The target was a bacterial HTH cro/C1-type domain-containing protein, with the sequence MLNRVKLFRIEKNLSQKKLAELVGVTRQTIGLIEKGQYNPTLHLCLQICYQLDKTLDQVFWIDQSEARKVEKS

The starting binder was a nanobody (VHH) of 126 residues, with the sequence QVQLVESGGGLVQPGGSLRLSCVASGFTDSDDSDIAMGWFRQAPGKEREGLSRIIEVGGSYTSYSDSVKGRFTISRDNAKNTVYLQMNSLKPEDTAVYYCARFDIPAYDDENYYYWGQGTQVTVSS

Co-folded model of the target and the binder:
Amino acid sequence: MLNRVKLFRIEKNLSQKKLAELVGVTRQTIGLIEKGQYNPTLHLCLQICYQLDKTLDQVFWIDQSEARKVEKS
Amino acid sequence: QVQLVESGGGLVQPGGSLRLSCVASGFTDSDDSDIAMGWFRQAPGKEREGLSRIIEVGGSYTSYSDSVKGRFTISRDNAKNTVYLQMNSLKPEDTAVYYCARFDIPAYDDENYYYWGQGTQVTVSS
């Protein structure tokens, strides 16, 4: 899932390890999220947004073409 | 060794322009660290003030403090390892020592590493 977690984490001067600790996941999970290789639950997306002081659409925006590719089922 | 070297400061009239440069050398970039670059300034008797940052994540992301937004522009030339600050519409209040900064954010560590240049004086006076 395409996102801006890496951008806003760096803007907050947070390491992957520190963000992972704040939201209760592993650093590897944050790494996968940033690469678009993990689909977080809505709850985790909200926790990340609260730590980054952003809204869902600021962090987890995808365009319609990507949504159609991922949402075929 | 690692260093940041600023240049382009000087004396300028109100309403004038200057372009600061910051050349980075000796740094080894790693996939395990995230990097931000930025500009700060410190006027006599005041705290150091953050002005602008640039972050490279799938493209350039820039941000500005309210005091300089619309007048200053940060940019980067990756081929030259150089970050610029274009300063337009300068005011006497912009008189300060201007510092380039680099922020290294290692993925596995709790600590960030900060690197500062020596600073370059900018004086805006009639």
């Amino acid at each position: 899932m395409l996102n801006r977690v890496k951008l806003f984490r760096i803007e907050k001067n947070l390491s992957q390890k520190k963000l992972a600790e704040l939201v209760g996941v592993t650093r590897q999970t944050i790494g996968l999220i940033e690469k678009g290789q993990y689909n977080p639950t809505l709850h985790l997306c909200l926790q990340i947004c609260y730590q980054l002081d952003k809204t869902l659409d600021q962090v987890f925006w995808i365009d319609q073409s990507e949504a159609r590719k991922v949402e075929k089922s | 060794q690692v260093q940041l070297v600023e240049s382009g400061g000087g004396l300028v009239q109100p309403g004038g322009s200057l372009r600061l440069s910051c050349v980075a050398s000796g740094f080894t970039d790693s996939d395990d660290s995230d990097i931000a670059m930025g500009w700060f300034r410190q006027a006599p008797g005041k705290e150091r003030e953050g002005l602008s940052r640039i972050i490279e994540v799938g493209g350039s992301y820039t941000s500005y403090s309210d005091s300089v937004k619309g007048r200053f522009t940060i940019s980067r030339d990756n081929a030259k390892n150089t970050v610029y600050l274009q300063m337009n519409s300068l005011k006497p209040e912009d008189t300060a020592v201007y510092y380039c900064a680099r922020f290294d954010i290692p993925a596995y560590d709790d600590e960030n590493y900060y690197y500062w240049g020596q600073g370059t004086q900018v004086t805006v006076s009639s």

The site on the target ran from a helix bearing K6 to E11, through a loop containing N13, L14 and S15, to the helical residues Q16, K17, K18, E21 and R27. Numbering is sequential along each chain rather than by an antibody scheme; every residue named here up to 27 is the target's, and every one from 34 onward is the binder's. All structures were predicted, and every change in binding was a computer model's assessment of those structures, not a measurement.

Trial 1 made the substitution Y61→P in CDR2, and the variant was inferior by the score to the starting design. The tyrosine had rested against target L7 and E11 and hydrogen-bonded to E11. Proline has neither the aromatic ring nor the hydroxyl for those tasks, which may explain why no reliable binding pose was predicted.

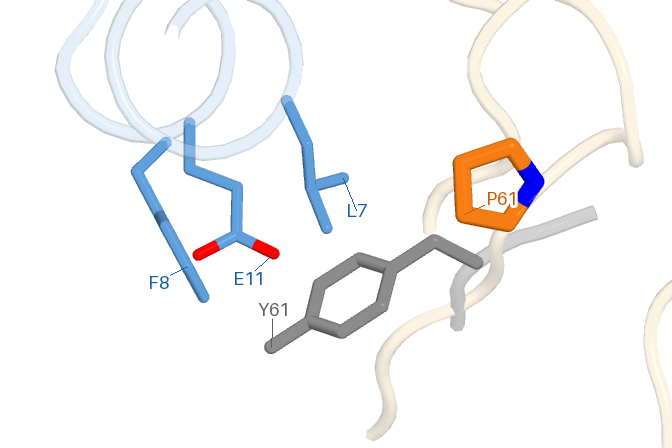
Y61→P is shown with target L7, F8 and E11, with the old side chain in gray, the new in orange and the target's residues in blue. Throughout, dashed lines are the polar contacts of just the one model drawn; the discussion ignores those that don't recur across predictions.

In trial 2, I105→Y in CDR3 proved inferior to the start. The isoleucine had fitted against target I10, N13 and S15, where helix gives way to loop. The variant could not be placed with confidence, so crowding by the larger ring was only a possible cause.

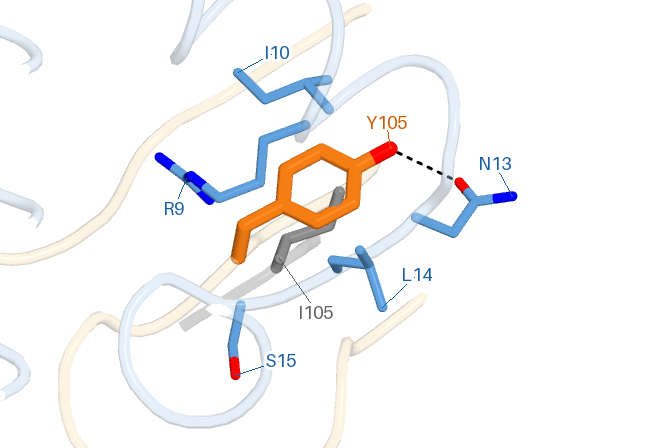
I105→Y appears beside target R9, I10, N13, L14 and S15.

Trial 3 introduced N112→P in CDR3, which was superior by the score and became the running best. The asparagine had hydrogen-bonded to the backbone of target N13, whereas proline only grazed that residue. The contacts did not explain the gain, although proline restricts the backbone and may have steadied the loop.

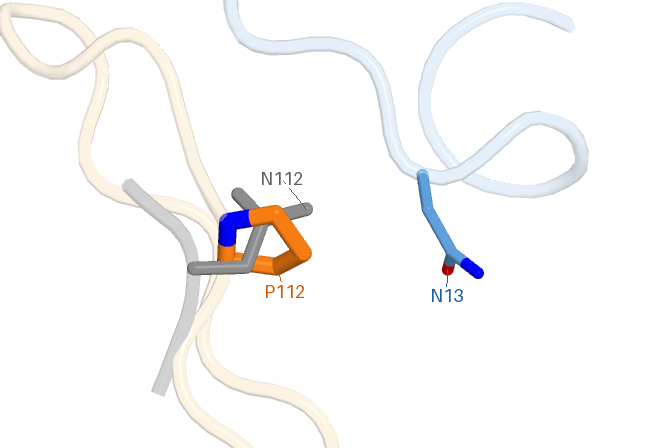
N112→P is drawn with target N13.

Trial 4 combined R53→Q in CDR2 with D109→E in CDR3, and the pair was superior to the running best. R53 had hydrogen-bonded to target N13 and the backbone of I10; the shorter, neutral glutamine bonded to the backbone of E11 instead. E109 kept the backbone hydrogen bond that D109 had made to target S15, and binder F103 came to rest on N13. Neither substitution could be credited alone, and both were carried forward.

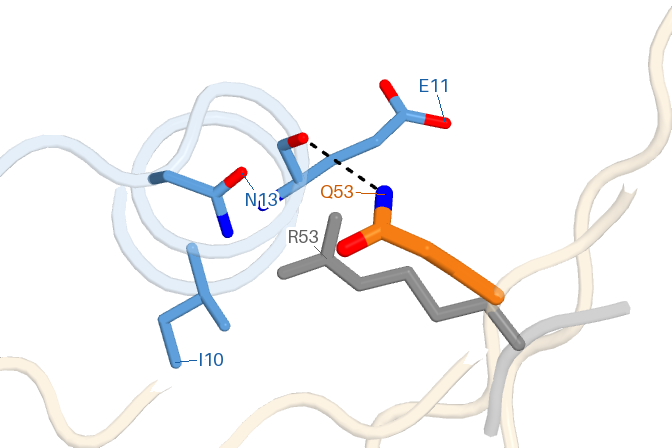
R53→Q is shown with target I10, E11 and N13.

With A107→W in CDR3, trial 5 was far inferior by the score. The alanine had lain against target Q16 while its backbone hydrogen-bonded to that of K17. So close an approach of two main chains probably left no room for tryptophan, and no dependable pose emerged.

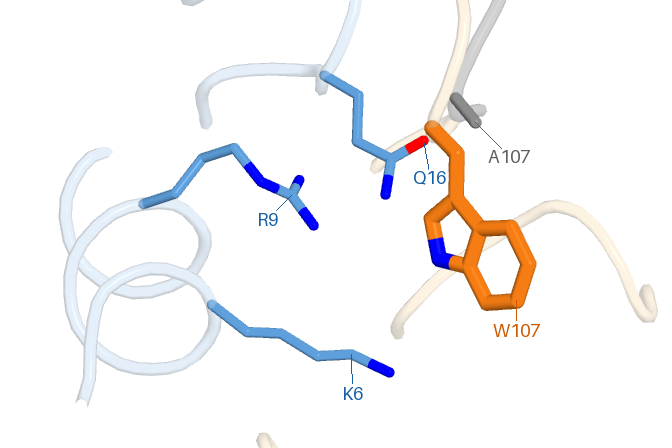
A107→W is laid onto the earlier design's pose, near target K6, R9 and Q16.

Trial 6 paired Y61→L in CDR2 with F103→Y in CDR3 and gave a greatly inferior variant. In the running best, Y61 touched target L7, F8 and E11 and hydrogen-bonded to E11, while F103 lay against N13. Leucine could not supply that hydrogen bond, but with two changes and an uncertain pose, the cause remained open.

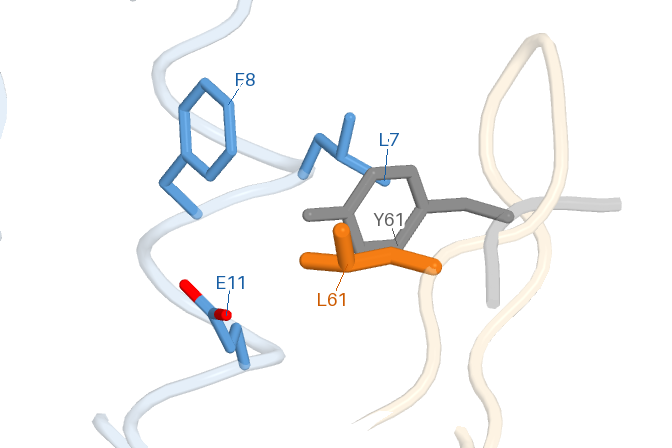
Y61→L appears with target L7, F8 and E11.

Trial 7 made two CDR3 substitutions, F103→I and Y108→D, and the result was far superior by the score. Isoleucine preserved the contact with target N13 using a smaller side chain. Aspartate stayed against target R27 and replaced the tyrosine's hydrogen bond with a salt bridge. Elsewhere, binder S63 in the framework met E11 and binder Y114 gained a hydrogen bond to N13, while D110 lost its close packing against K17. The gain could have come from either substitution or from the wider adjustment, and both entered the running best.

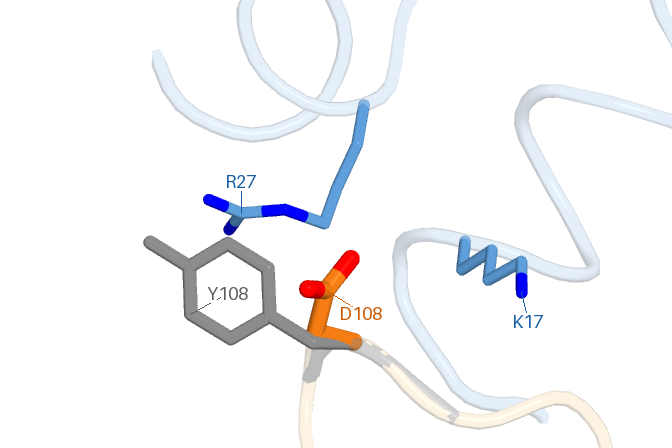
Y108→D is shown with target K17 and R27.

In trial 8, D108→N left the score essentially level, and D108 was retained. Asparagine, similar in shape but uncharged, still lay against target R27 without forming the salt bridge. The charge pair therefore seemed to add little, and was unlikely to account by itself for the preceding gain.

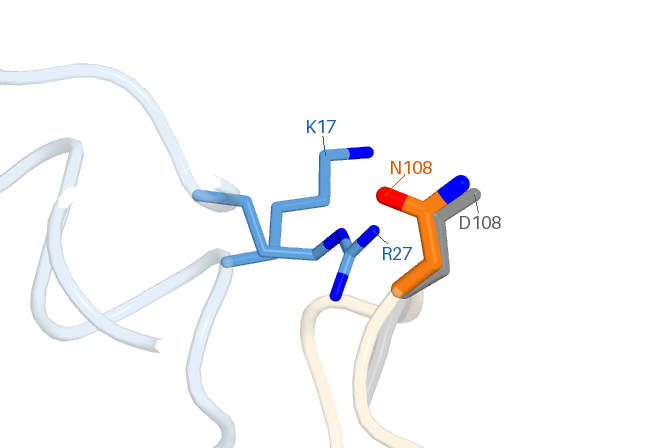
D108→N is drawn beside target K17 and R27.

Trial 9 tested I55→N in CDR2, which was inferior by a wide margin. The isoleucine had spanned target L7, I10 and E11 along the helix, and the variant had no trustworthy pose. A polar amide of similar size was presumably a poor partner for the hydrocarbon side chains of L7 and I10.

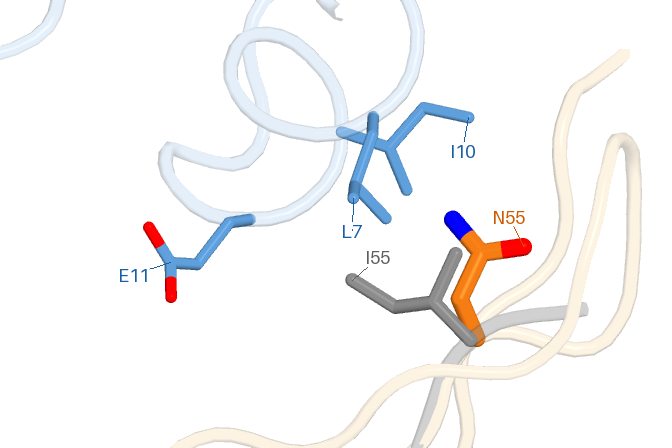
I55→N is overlaid on the earlier design's pose, with target L7, I10 and E11.

The CDR3 substitution Y113→R, in trial 10, scored on a par with the running best and was not kept. Neither side chain made a lasting contact with the target. The neighboring Y114 lost its hydrogen bond to target N13, which suggested that this bond was dispensable.

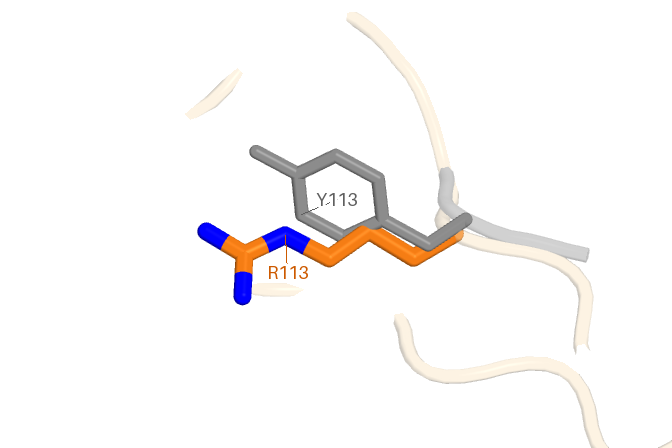
Y113→R is shown with no target residue near enough to be drawn.

Trial 11, I103→H in CDR3, was inferior by the score. Histidine hydrogen-bonded to target N13, where isoleucine had simply rested against it. However, binder Q53, which in the running best bonded to both N13 and the E11 backbone, lost both links, and S63 left E11. One new polar contact apparently did not repay the disturbance around it.

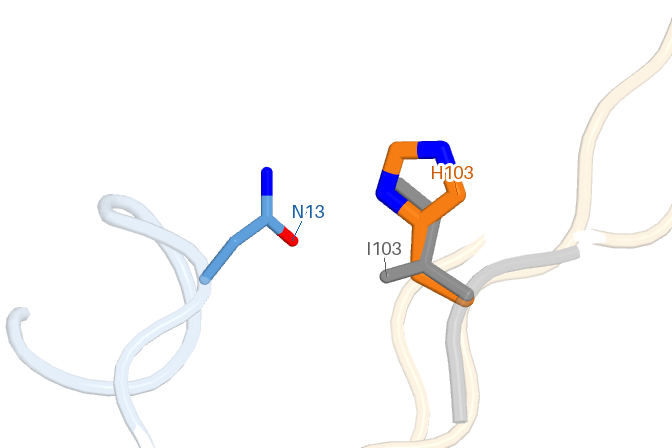
I103→H appears beside target N13.

Trial 12 placed I35→Y in CDR1 and made no appreciable difference to the score, so I35 stayed. Both residues only brushed target I10. Binder V57 gained contact with L7 and I105 with L14, while S63 parted from E11, D108 no longer packed against R27, and Y114 lost its bond to N13. These shifts may have roughly cancelled.

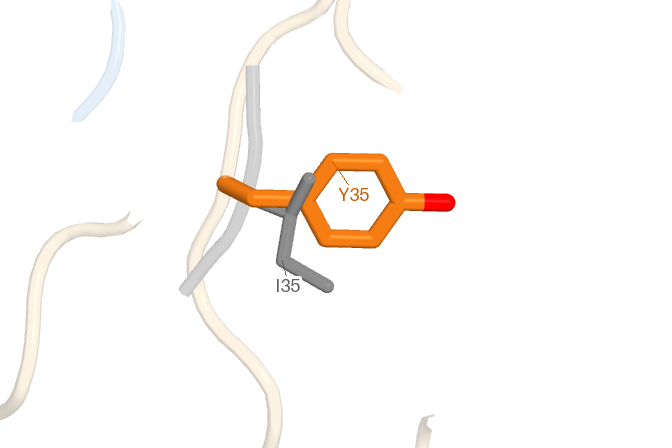
I35→Y is shown without target residues, none being close enough to draw.

In trial 13, Y61→A in CDR2 together with I103→Y in CDR3 was far inferior to the running best. Alanine reached only target L7, giving up F8 and E11 along with the hydrogen bond. Y103 still lay on N13, but Q53 lost both hydrogen bonds and S63 its contact with E11, as had happened with H103. Both the shortened side chain at 61 and the ring at 103 may have contributed.

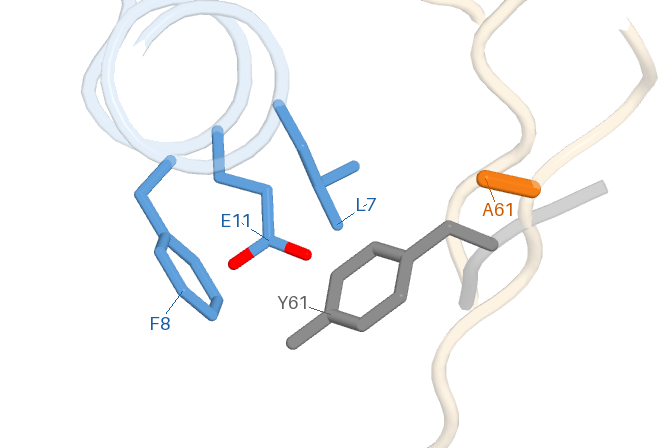
Y61→A is drawn with target L7, F8 and E11.

Trial 14 joined I105→S and D110→T in CDR3, with an inferior score as the result. The small serine kept contact with target S15 but not with I10 or N13. Threonine lay against K17 and K18 and removed a negative charge near target E21, at the price of the salt bridge to K17. Binder V57 replaced I55 against L7, and Y114 lost its bond to N13. The lost packing and charge pairing plausibly outweighed any relief of repulsion.

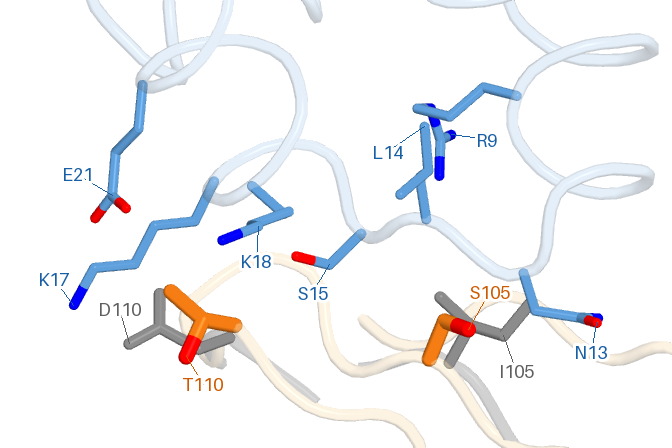
I105→S and D110→T are shown among target R9, N13, L14, S15, K17, K18 and E21.

Trial 15 brought together Q53→L in CDR2 and Y114→S in CDR3, and was greatly inferior by the score. Leucine, whose side chain cannot hydrogen-bond, lost the links to target N13 and the E11 backbone and scarcely reached E11. S114 made no persistent contact, and binder Y61 and S63 lost touch with F8 and E11, respectively. Because the Y114 bond to N13 had disappeared harmlessly in trials 10 and 12, position 53 was the likelier cause, though it was not isolated.

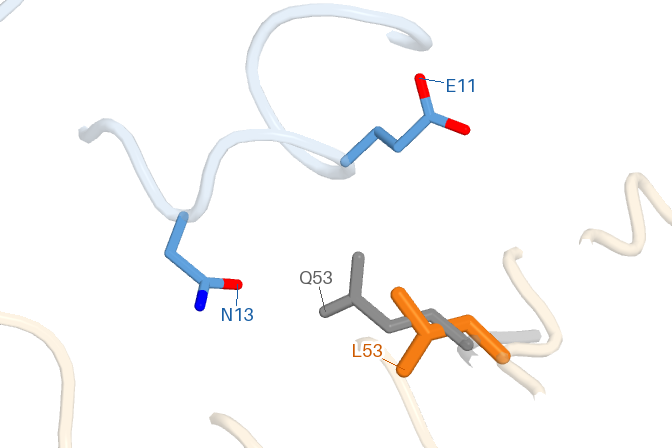
Q53→L appears with target E11 and N13.

In trial 16, Q53→R in CDR2 and D110→E in CDR3 yielded a variant inferior to the running best. Arginine hydrogen-bonded to target N13 and the backbones of I10 and E11, although binder S63 lost contact with E11. The longer glutamate touched K17 without a salt bridge and remained near the like-charged E21. Keeping the repulsion while losing the attraction offered one explanation, but the arginine could also have played a part.

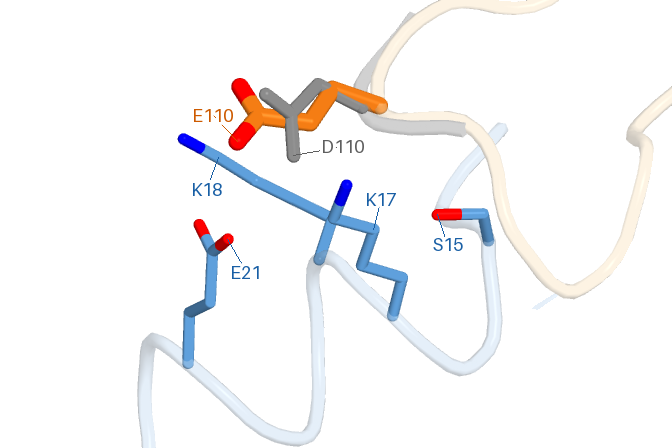
D110→E is drawn with target S15, K17, K18 and E21.

The single CDR3 substitution I103→T, in trial 17, was far inferior by the score. Threonine is branched like isoleucine but smaller and more polar, and it may have failed to reproduce the packing against target N13. The predicted pose was too uncertain to confirm this.

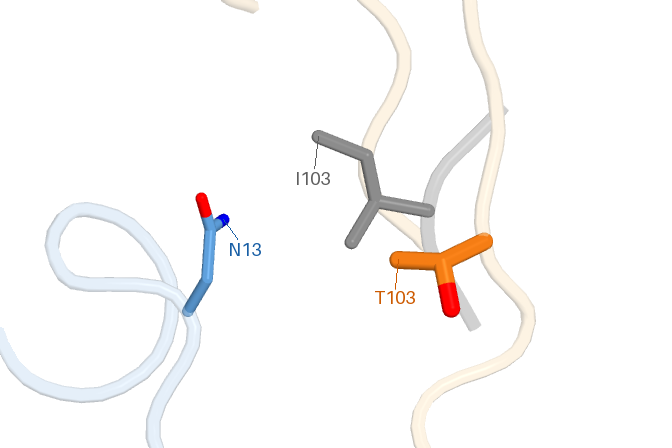
I103→T is laid onto the earlier design's pose, beside target N13.

Trial 18 made P106→N and D108→P in CDR3, which together were inferior by a large margin. P106 had only skimmed target S15, whereas D108 had engaged R27, and neither replacement held a steady contact. Between them, A107 lost its main-chain hydrogen bond to K17, and further along Y114 lost its bond to N13. Moving the proline probably reshaped this stretch of the loop.

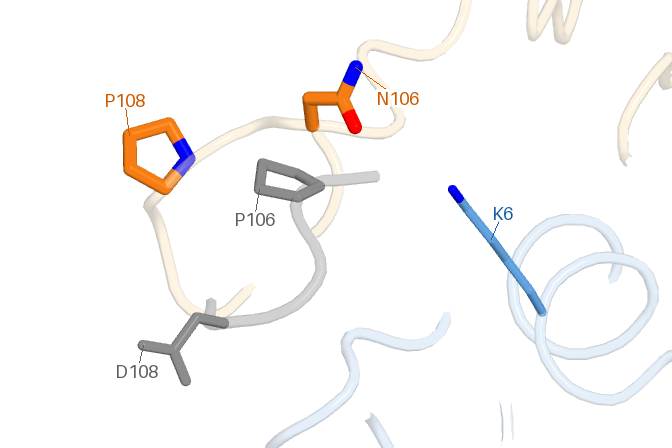
P106→N and D108→P are shown with target K6, the old binder being laid onto the new pose.

Trial 19 combined I55→P and V57→I in CDR2, and the variant was far inferior to the running best. I55 had covered target L7, I10 and E11, and V57 had leaned on K6. No pose could be assigned confidently. Proline may have removed packing or distorted the backbone, but its effect could not be separated from that of the added bulk at 57.

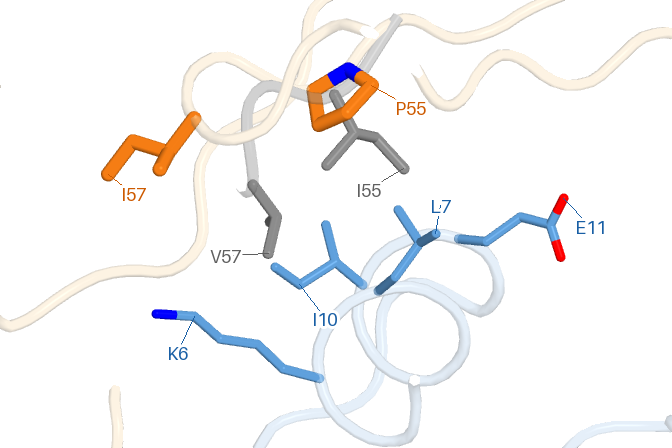
I55→P and V57→I are overlaid on the earlier design's pose, with target K6, L7, I10 and E11.

The best design overall was that of trial 7, carrying R53→Q, F103→I, Y108→D, D109→E and N112→P. It was far superior to the start by the score, and its interface was predicted with confidence. Its sequence was QVQLVESGGGLVQPGGSLRLSCVASGFTDSDDSDIAMGWFRQAPGKEREGLSQIIEVGGSYTSYSDSVKGRFTISRDNAKNTVYLQMNSLKPEDTAVYYCARIDIPADEDEPYYYWGQGTQVTVSS

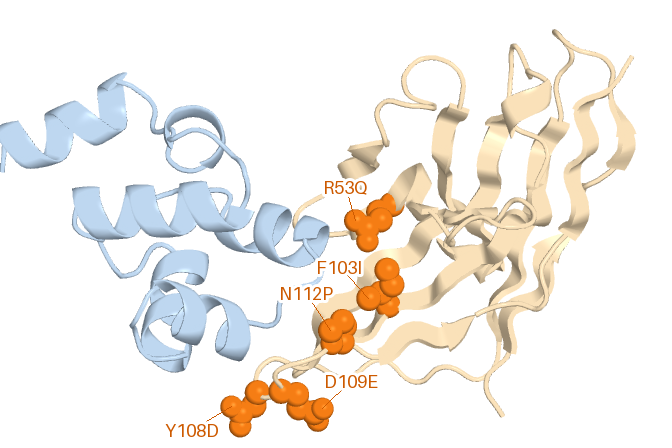
The whole final complex is shown with the target in pale blue, the binder in pale orange and the side chains that differ from the start as orange spheres.

Against the target helix bearing L7, I10 and E11, the predictions favored a hydrophobic isoleucine at binder position 55 and a tyrosine at 61, offering both a ring and a hydrogen bond. Binder V57 lay against K6, and D34 formed salt bridges with K6 and R9, although V57 was never varied alone and D34 never varied at all. Around target N13, they favored aliphatic isoleucines at 103 and 105 and a hydrogen-bonding side chain at 53, with glutamine in the best design. Along target S15 to K17, the preferred arrangement had a small residue at 107, backbone hydrogen bonds from 107 and 109, and aspartate at 110 paired with K17. Proline was favored at 112, and either aspartate or asparagine served at 108, opposite R27.

Binder positions 35 and 113, which hardly met the target, tolerated the substitutions tried. The predictions disfavored variants that removed the tyrosine at 61, put polar or aromatic residues in place of the interface isoleucines, placed a bulky ring at 107, or introduced proline at the contact positions 55, 61 or 108.